The target is an acetyltransferase from Alphaproteobacteria. Its site runs along a helical stretch near the amino terminus, where hydrophobic side chains mingle with basic ones, and continues into loops bearing Arg36, Trp38, Pro48 and Glu49.

Target sequence: MMLKKLALRLFYIVRRGSRILRSAKWHMLVAQCGKRFWVFGRIRMDMPEKIYIGDRVSLNDGVFLIGRDEIRLGHGVTLSPHVLVTSASMDVHQGLPPYPRATGPVVLEDGVWVGAGAIVLPGVTIGRNAVIAAGSVVNKDVPAGHLYGGVPAKMIKKIHDKDAA

Starting binder, a helical minibinder of 88 residues: MEEELKEKEYEEEAKEIVKEFYKSLSSFSDSSIKKFSREDLKEKFEGLLEEMKEQFEENGDEDDEKVFKIVKKLMKEDFDEFLDEIMK

Co-folded model of the target and the binder:
């Protein structure tokens, strides 16, 4: 009993260190980081110095933020597992390959929830308290208080009357 | 004797946490971390320590608190030298 308890204790010591490190380096590396920034699992950021994080933001396992232009996550934003937010693309209308790079800032306003596996494309603003269904590709702005989903994402329904634009 | 062994285990865990923390930051030293002033980095560091303290206190686990106290001490001891190294 004692030896089993000690073995379990040592196993969890290593896991605690991993949890502490998950958010700690991002606190130091992002442009701004609010209070209660919570990281679950392993995430990635490209150019974190262009990423701005508000209070009470939760980033789940497998989230990837590509900050070649600014990415702003408002207060209370939640990114579910494997969400990709990218501010970078290529402009395929400019000549022939290799195509020139195109960038556009991404803004997720306060209270936005992005469902698992969704992709948010450059230049998109997702309005306050909007919800993005899992697996969606968001290629245009989403108005506040709406649920959008699909590939490409379309309005599904209005969910918050007081936050509607 | 058992108390002394347990305290040694806390110190070893804390040392590994601090080692991995600075190793992780070093991997970003030329690309991201140098984009901030020394004063900005110190402010970020103090904010980080406060967030970690709050997270451990909310859990209520005595062992976590003991390890974190050592982590905080070790991180603070090394921070200025770390900044000197990366800001060269």
């Amino acid at each position: 009993m004692m030896l089993k308890k000690l073995a379990l204790r040592l196993f969890y010591i290593v896991r605690r260190g991993s949890r502490i490190l998950r958010s700690a380096k991002w606190h130091m590396l992002v442009a701004q980081c609010g209070k209660r920034f919570w990281v679950f699992g392993r995430i990635r950021m490209d150019m974190p110095e262009k990423i701005y994080i508000g209070d009470r933001v939760s980033l789940n396992d497998g989230v990837f933020l590509i900050g070649r232009d600014e990415i702003r996550l408002g207060h209370g934003v939640t990114l579910s597992p494997h969400v990709l937010v990218t501010s970078a693309s290529m402009d395929v209308h400019q000549g022939l390959p290799p195509y020139p790079r195109a960038t556009g800032p991404v803004v997720l306003e306060d209270g936005v929830w992005v469902g698992a596996g969704a992709i948010v494309l450059p230049g998109v603003t997702i309005g306050r308290n909007a919800v993005i269904a899992a697996g969606s590709v968001v290629n245009k702005d989403v108005p506040a208080g709406h649920l959008y989903g699909g590939v490409p994402a379309k309005m599904i329904k209005k969910i918050h009357d007081k936050d509607a634009a | 004797m058992e108390e002394e062994l347990k305290e040694k285990e806390y110190e070893e865990e804390a040392k590994e946490i601090v080692k991995e923390f600075y190793k992780s930051l070093s991997s970003f030293s030329d690309s991201s971390i140098k984009k901030f002033s020394r004063e900005d980095l110190k402010e970020k560091f103090e904010g980080l320590l406060e967030e970690m303290k709050e997270q451990f206190e909310e859990n209520g686990d005595e062992d976590d608190e003991k390890v974190f106290k050592i982590v905080k001490k070790l991180m603070k001891e090394d921070f200025d030298e770390f900044l000197d190294e990366i800001m060269k």

All structures, gains, losses and neutral effects described here are computed rather than measured. Each candidate carries changes to the binder and is compared with the parent, the best design up to that point.

With L41Y/D63A applied, predicted binding is enhanced, and this candidate becomes the parent. Binder position 41 only grazes target Met28, and position 63 target Arg16, both before and after. These contacts do not explain the gain.

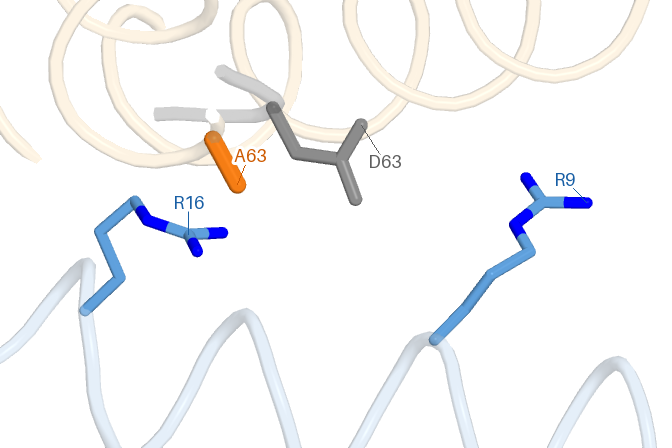
D63A near target Arg9 and Arg16, with the old side chain gray, the new one orange and target residues blue. Dashes in these pictures mark polar contacts in a single prediction; the discussion ignores those that don't recur across predictions.

For E7Q/S24G/E51N/Q55M, the computed verdict is neutral, and the parent stays. Binder Asn51 trades glutamate's packing on target Lys35 for His27, and hydrogen-bonds to the target backbone at Phe37 as well as Arg36. Binder Met55 settles against target Arg19, while positions 7 and 24 remain marginal. The added contacts bring no net benefit.

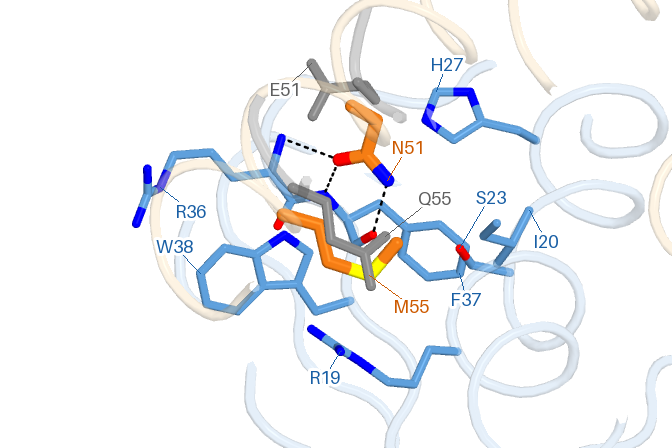
E51N and Q55M among target Arg19, His27, Arg36, Phe37 and Trp38.

E13Q/Q55L can be thought of as a predicted downgrade and is dropped. Neutral Gln13 gives up the binder's salt bridge from this position to target Arg16 and moves from target Ile13 to Leu10 and Val14. Binder Leu55 meets target Ile20. The pose shifts, pulling binder Ile17 and Met52 off Ile20 and binder Phe21 off target Met28, which may account for the loss.

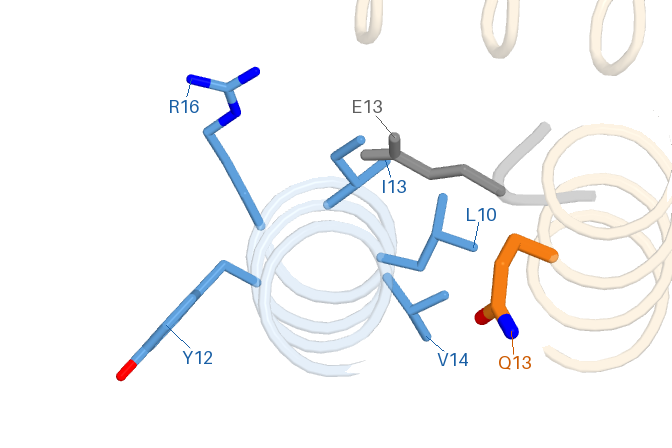
E13Q beside target Leu10, Ile13, Val14 and Arg16.

With Y10W/I17M/K35S/E51N, modelled binding improves, giving a new parent. The larger ring of binder Trp10 reaches target Leu10 and Ile13, where tyrosine had no steady contact. Flexible binder Met17 keeps target Gly17 and exchanges Ile20 for Val14 and Leu21. Binder Ser35 lies against target Glu49 as lysine did, and binder Asn51 adds hydrogen bonds to target His27 and the Phe37 backbone. Broader hydrophobic coverage plausibly helps, though no change is isolated.

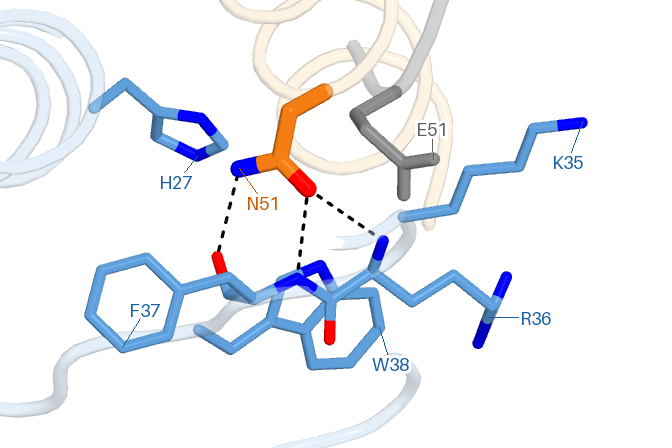
E51N with target His27, Lys35, Arg36, Phe37 and Trp38.

F45L/L48V is computed to stabilize binding and is carried forward. Both side chains shrink in the binder's third helix: Leu45 largely withdraws from target Met28, while Val48 retains leucine's contacts with target Ala24, His27 and Met28. Binder Phe21 gains target Leu21, and binder Lys44 hydrogen-bonds to the Met28 backbone. Less bulk may let the helices seat more comfortably.

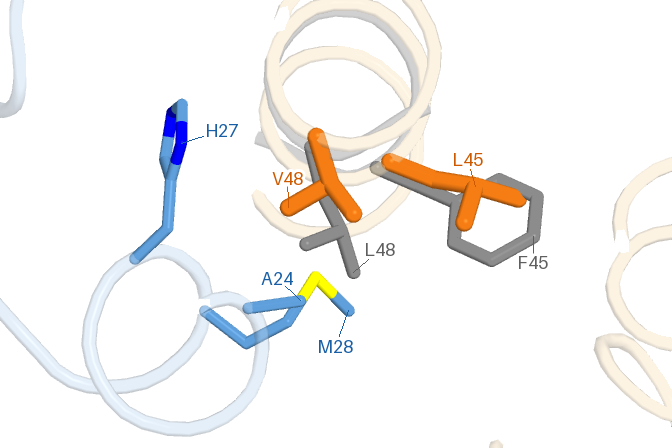
L48V and F45L facing target Ala24, His27 and Met28.

S32T/Q55L amounts to a predicted step down and is discarded. Binder Thr32 preserves serine's contact with target Pro48 and hydrogen bond to Glu49. Binder Leu55 still lies against target Ile20 and Trp38, but glutamine's backbone hydrogen bond to target Arg16 disappears, as does the bond from binder Asn51 to target His27. The lost polar contacts are a possible cause.

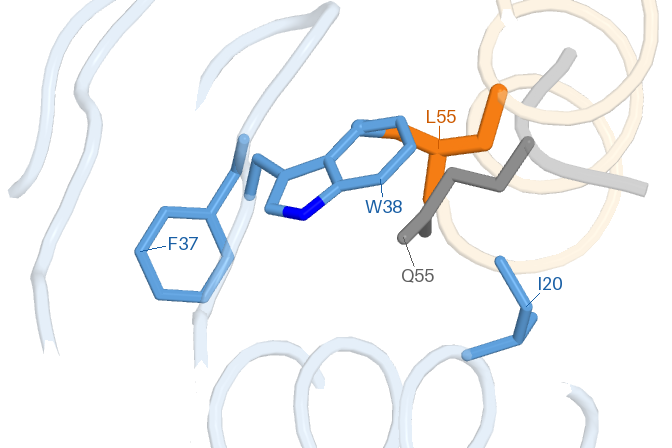
Q55L next to target Ile20, Phe37 and Trp38.

With L25A/F36D applied, predicted binding falls sharply, so the parent stands. Binder Leu25 covered target Lys25, Met28 and Leu29, a surface alanine can hardly reach. Binder Phe36 rested on target Leu29, Val30, Ala31 and Glu49, whereas aspartate finds no steady partner. Stripping this hydrophobic patch probably costs much, and an acid near Glu49 may add repulsion.

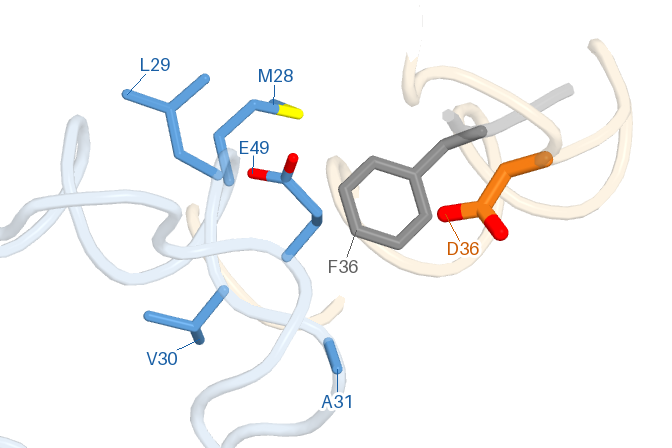
F36D opposite target Met28, Leu29, Val30, Ala31 and Glu49.

The computed verdict on L25V/S32T is neutral, and neither change is kept. Binder Val25 holds target Met28 but relinquishes Lys25 and Leu29, while binder Thr32 again maintains the hydrogen bond to target Glu49. Modest trimming at position 25 thus seems tolerable, and threonine's acceptance here points toward Q55L as the earlier liability.

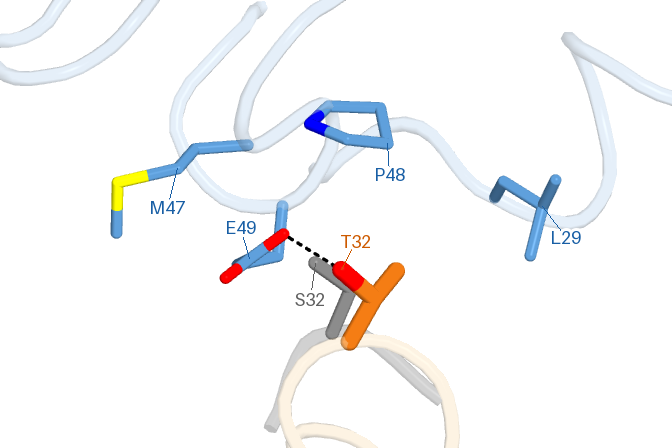
S32T near target Leu29, Met47, Pro48 and Glu49.

F28Y/S32G registers as a downgrade in modelled binding and is set aside. Binder Tyr28 touches target Trp26, Leu29 and Pro48 just as phenylalanine did. Binder Gly32, lacking a side chain, loses target Pro48 and the hydrogen bond to Glu49. Glycine is therefore the likelier culprit, and its flexibility may also loosen the binder's short second helix.

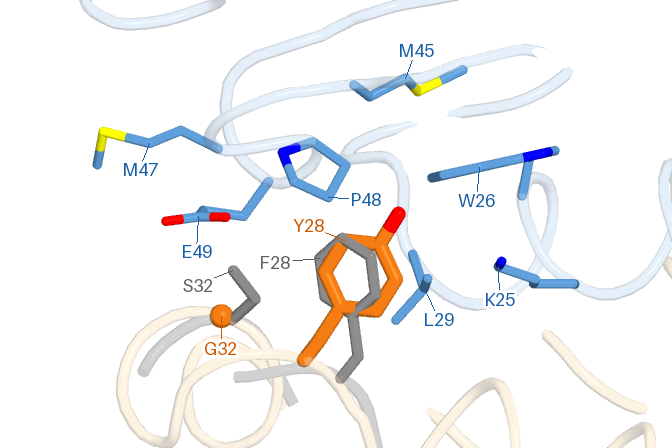
F28Y and S32G with target Lys25, Trp26, Leu29, Pro48 and Glu49.

With K6V/V18R/E50D/N59A, binding is expected to weaken, and the parent is retained. Binder Val6 loses lysine's contact with target Leu6, Asp50 drops a faint contact with target Lys35, and Ala59 comes to rest on target Arg16. Binder position 18 has no steady target contact either way, so arginine might instead disturb the binder's own fold. The cause remains unresolved.

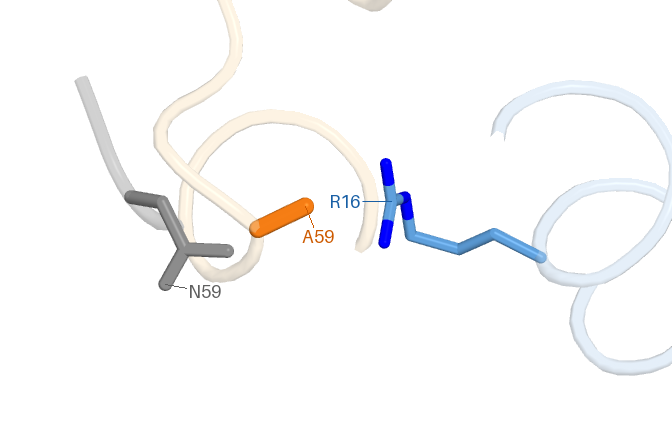
N59A near target Arg16, with the old binder laid onto the new pose.

E13M/F56M is computed to destabilize binding and is not adopted. Binder Met13 adds target Ile13 to glutamate's contacts with Leu10 and Val14, but binder Trp10 loses Ile13. Binder Met56 abandons the ring's seat on target Gly17 and Ile20 and merely brushes Arg16. Glycine leaves room on a helix surface, which a broad ring may fill better than methionine.

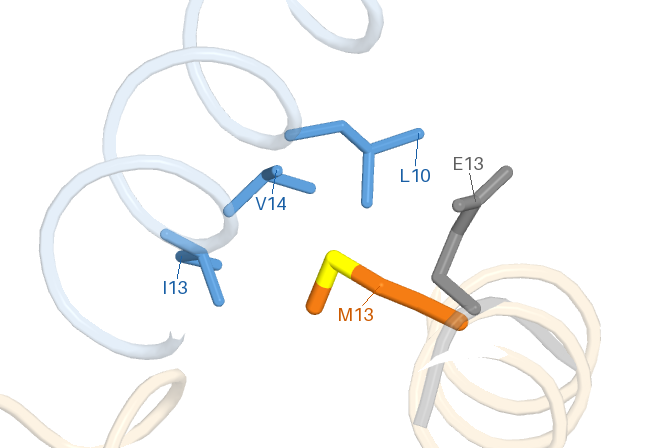
E13M against target Leu10, Ile13 and Val14.

F21N/V48L represents a large predicted downgrade and is abandoned. In the parent, binder Phe21 spans target Leu21, Ala24, Lys25 and Met28, with binder Val48 sharing Ala24 and Met28. The candidate cannot be placed reliably, so its contacts are unknown. Since earlier parents accommodated Leu48, replacing the central ring with small, polar asparagine is the more probable cause.

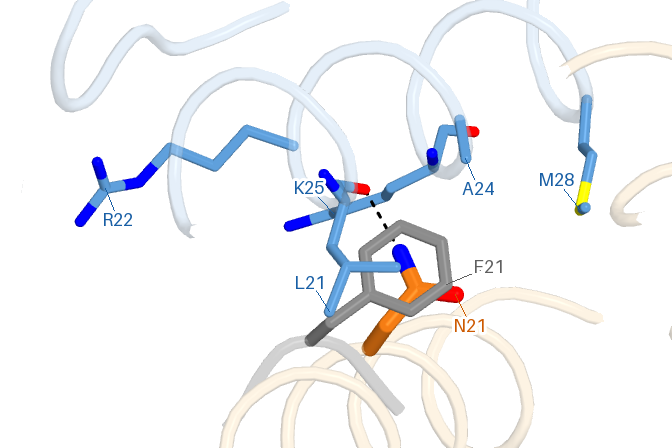
F21N with target Leu21, Ala24, Lys25 and Met28.

With S26A/F28E applied, predicted binding is maintained, and the parent is unchanged. Binder position 26 stays clear of the target. Binder Glu28 gives up target Trp26 and Pro48, keeps Leu29 and forms a salt bridge with Lys25. Charge pairing may compensate for the lost aromatic packing.

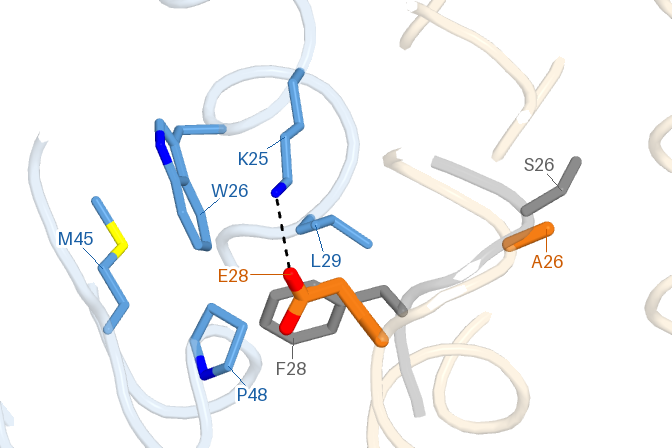
F28E and S26A near target Lys25, Trp26, Leu29 and Pro48.

For E50D/N51M, the computed verdict is weaker binding, and the candidate is dropped. Binder Asp50 again loses its slight contact with target Lys35. Binder Met51 turns toward target Ser23 and Ala24, forfeiting asparagine's hydrogen bonds to His27 and the Arg36 backbone. A nonpolar side chain cannot replace those bonds, which likely contributes.

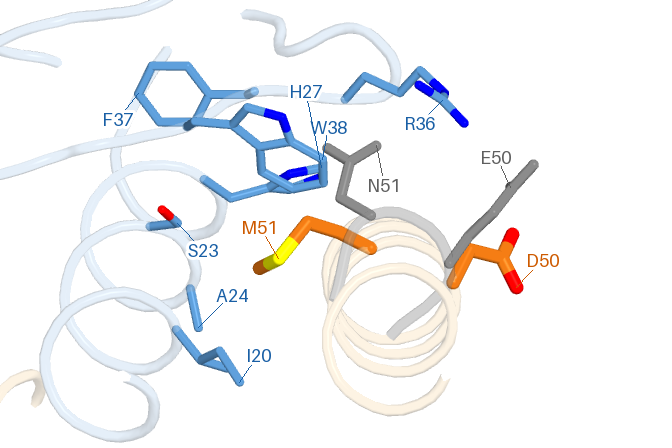
N51M and E50D with target Ser23, Ala24, His27 and Arg36.

W10Y/M17I/S32T/N51L is best regarded as a predicted loss and is not retained. Restoring binder Tyr10 and Ile17 releases target Leu10, Ile13 and Gly17 from those positions and leaves Leu21 only lightly touched. Binder Thr32 keeps its bond to target Glu49. Binder Leu51 lies against target Ser23, His27 and Phe37 without asparagine's hydrogen bonds. Reduced packing and lost polar bonds may both matter.

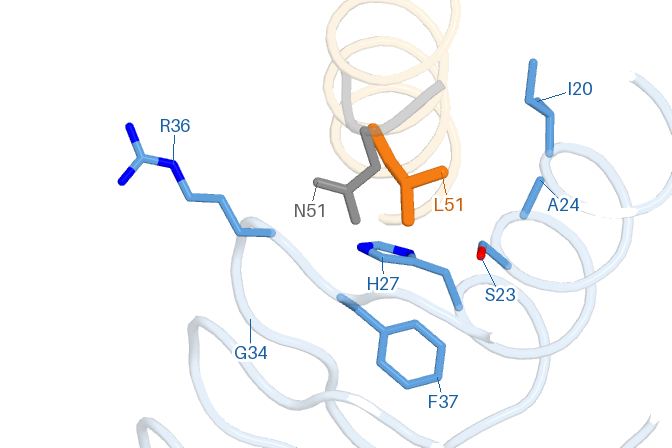
N51L among target Ser23, His27, Arg36 and Phe37.

The best design overall is the parent established by F45L/L48V, carrying Y10W/I17M/K35S/L41Y/F45L/L48V/E51N/D63A relative to the start. Its predicted binding is far better than the starting binder's, and its interface is modelled with confidence.

Final sequence: MEEELKEKEWEEEAKEMVKEFYKSLSSFSDSSIKSFSREDYKEKLEGVLENMKEQFEENGDEADEKVFKIVKKLMKEDFDEFLDEIMK

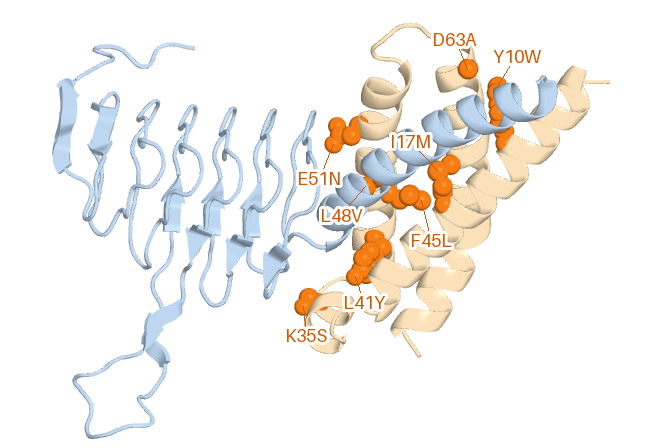
The final complex, with the target pale blue, the binder pale orange and side chains differing from the start shown as orange spheres.

The predictions favor continuous hydrophobic cover along the target's helical stretch. Binder Phe21 lies at its centre, around target Ala24 and Met28, while an aliphatic residue at position 25 and Phe36 extend it toward the loop beyond Leu29. Binder Trp10, Met17 and Phe56 cover the stretch from target Leu10 to Leu21, and the compact pair Leu45 and Val48 is preferred near target Met28.

At the edges, the models favor hydrogen bonding: binder Asn51 toward target His27 and the Arg36 backbone, serine or threonine at position 32 toward target Glu49, and Gln55 beside target Arg16. Binder position 28 appears to accept either a ring or an acid paired with target Lys25. Although these changes were tested only in combination, the predictions argue against small polar residues at binder positions 21 and 36, glycine at 32, nonpolar residues at 51, leucine at 55 and loss of the ring at 56.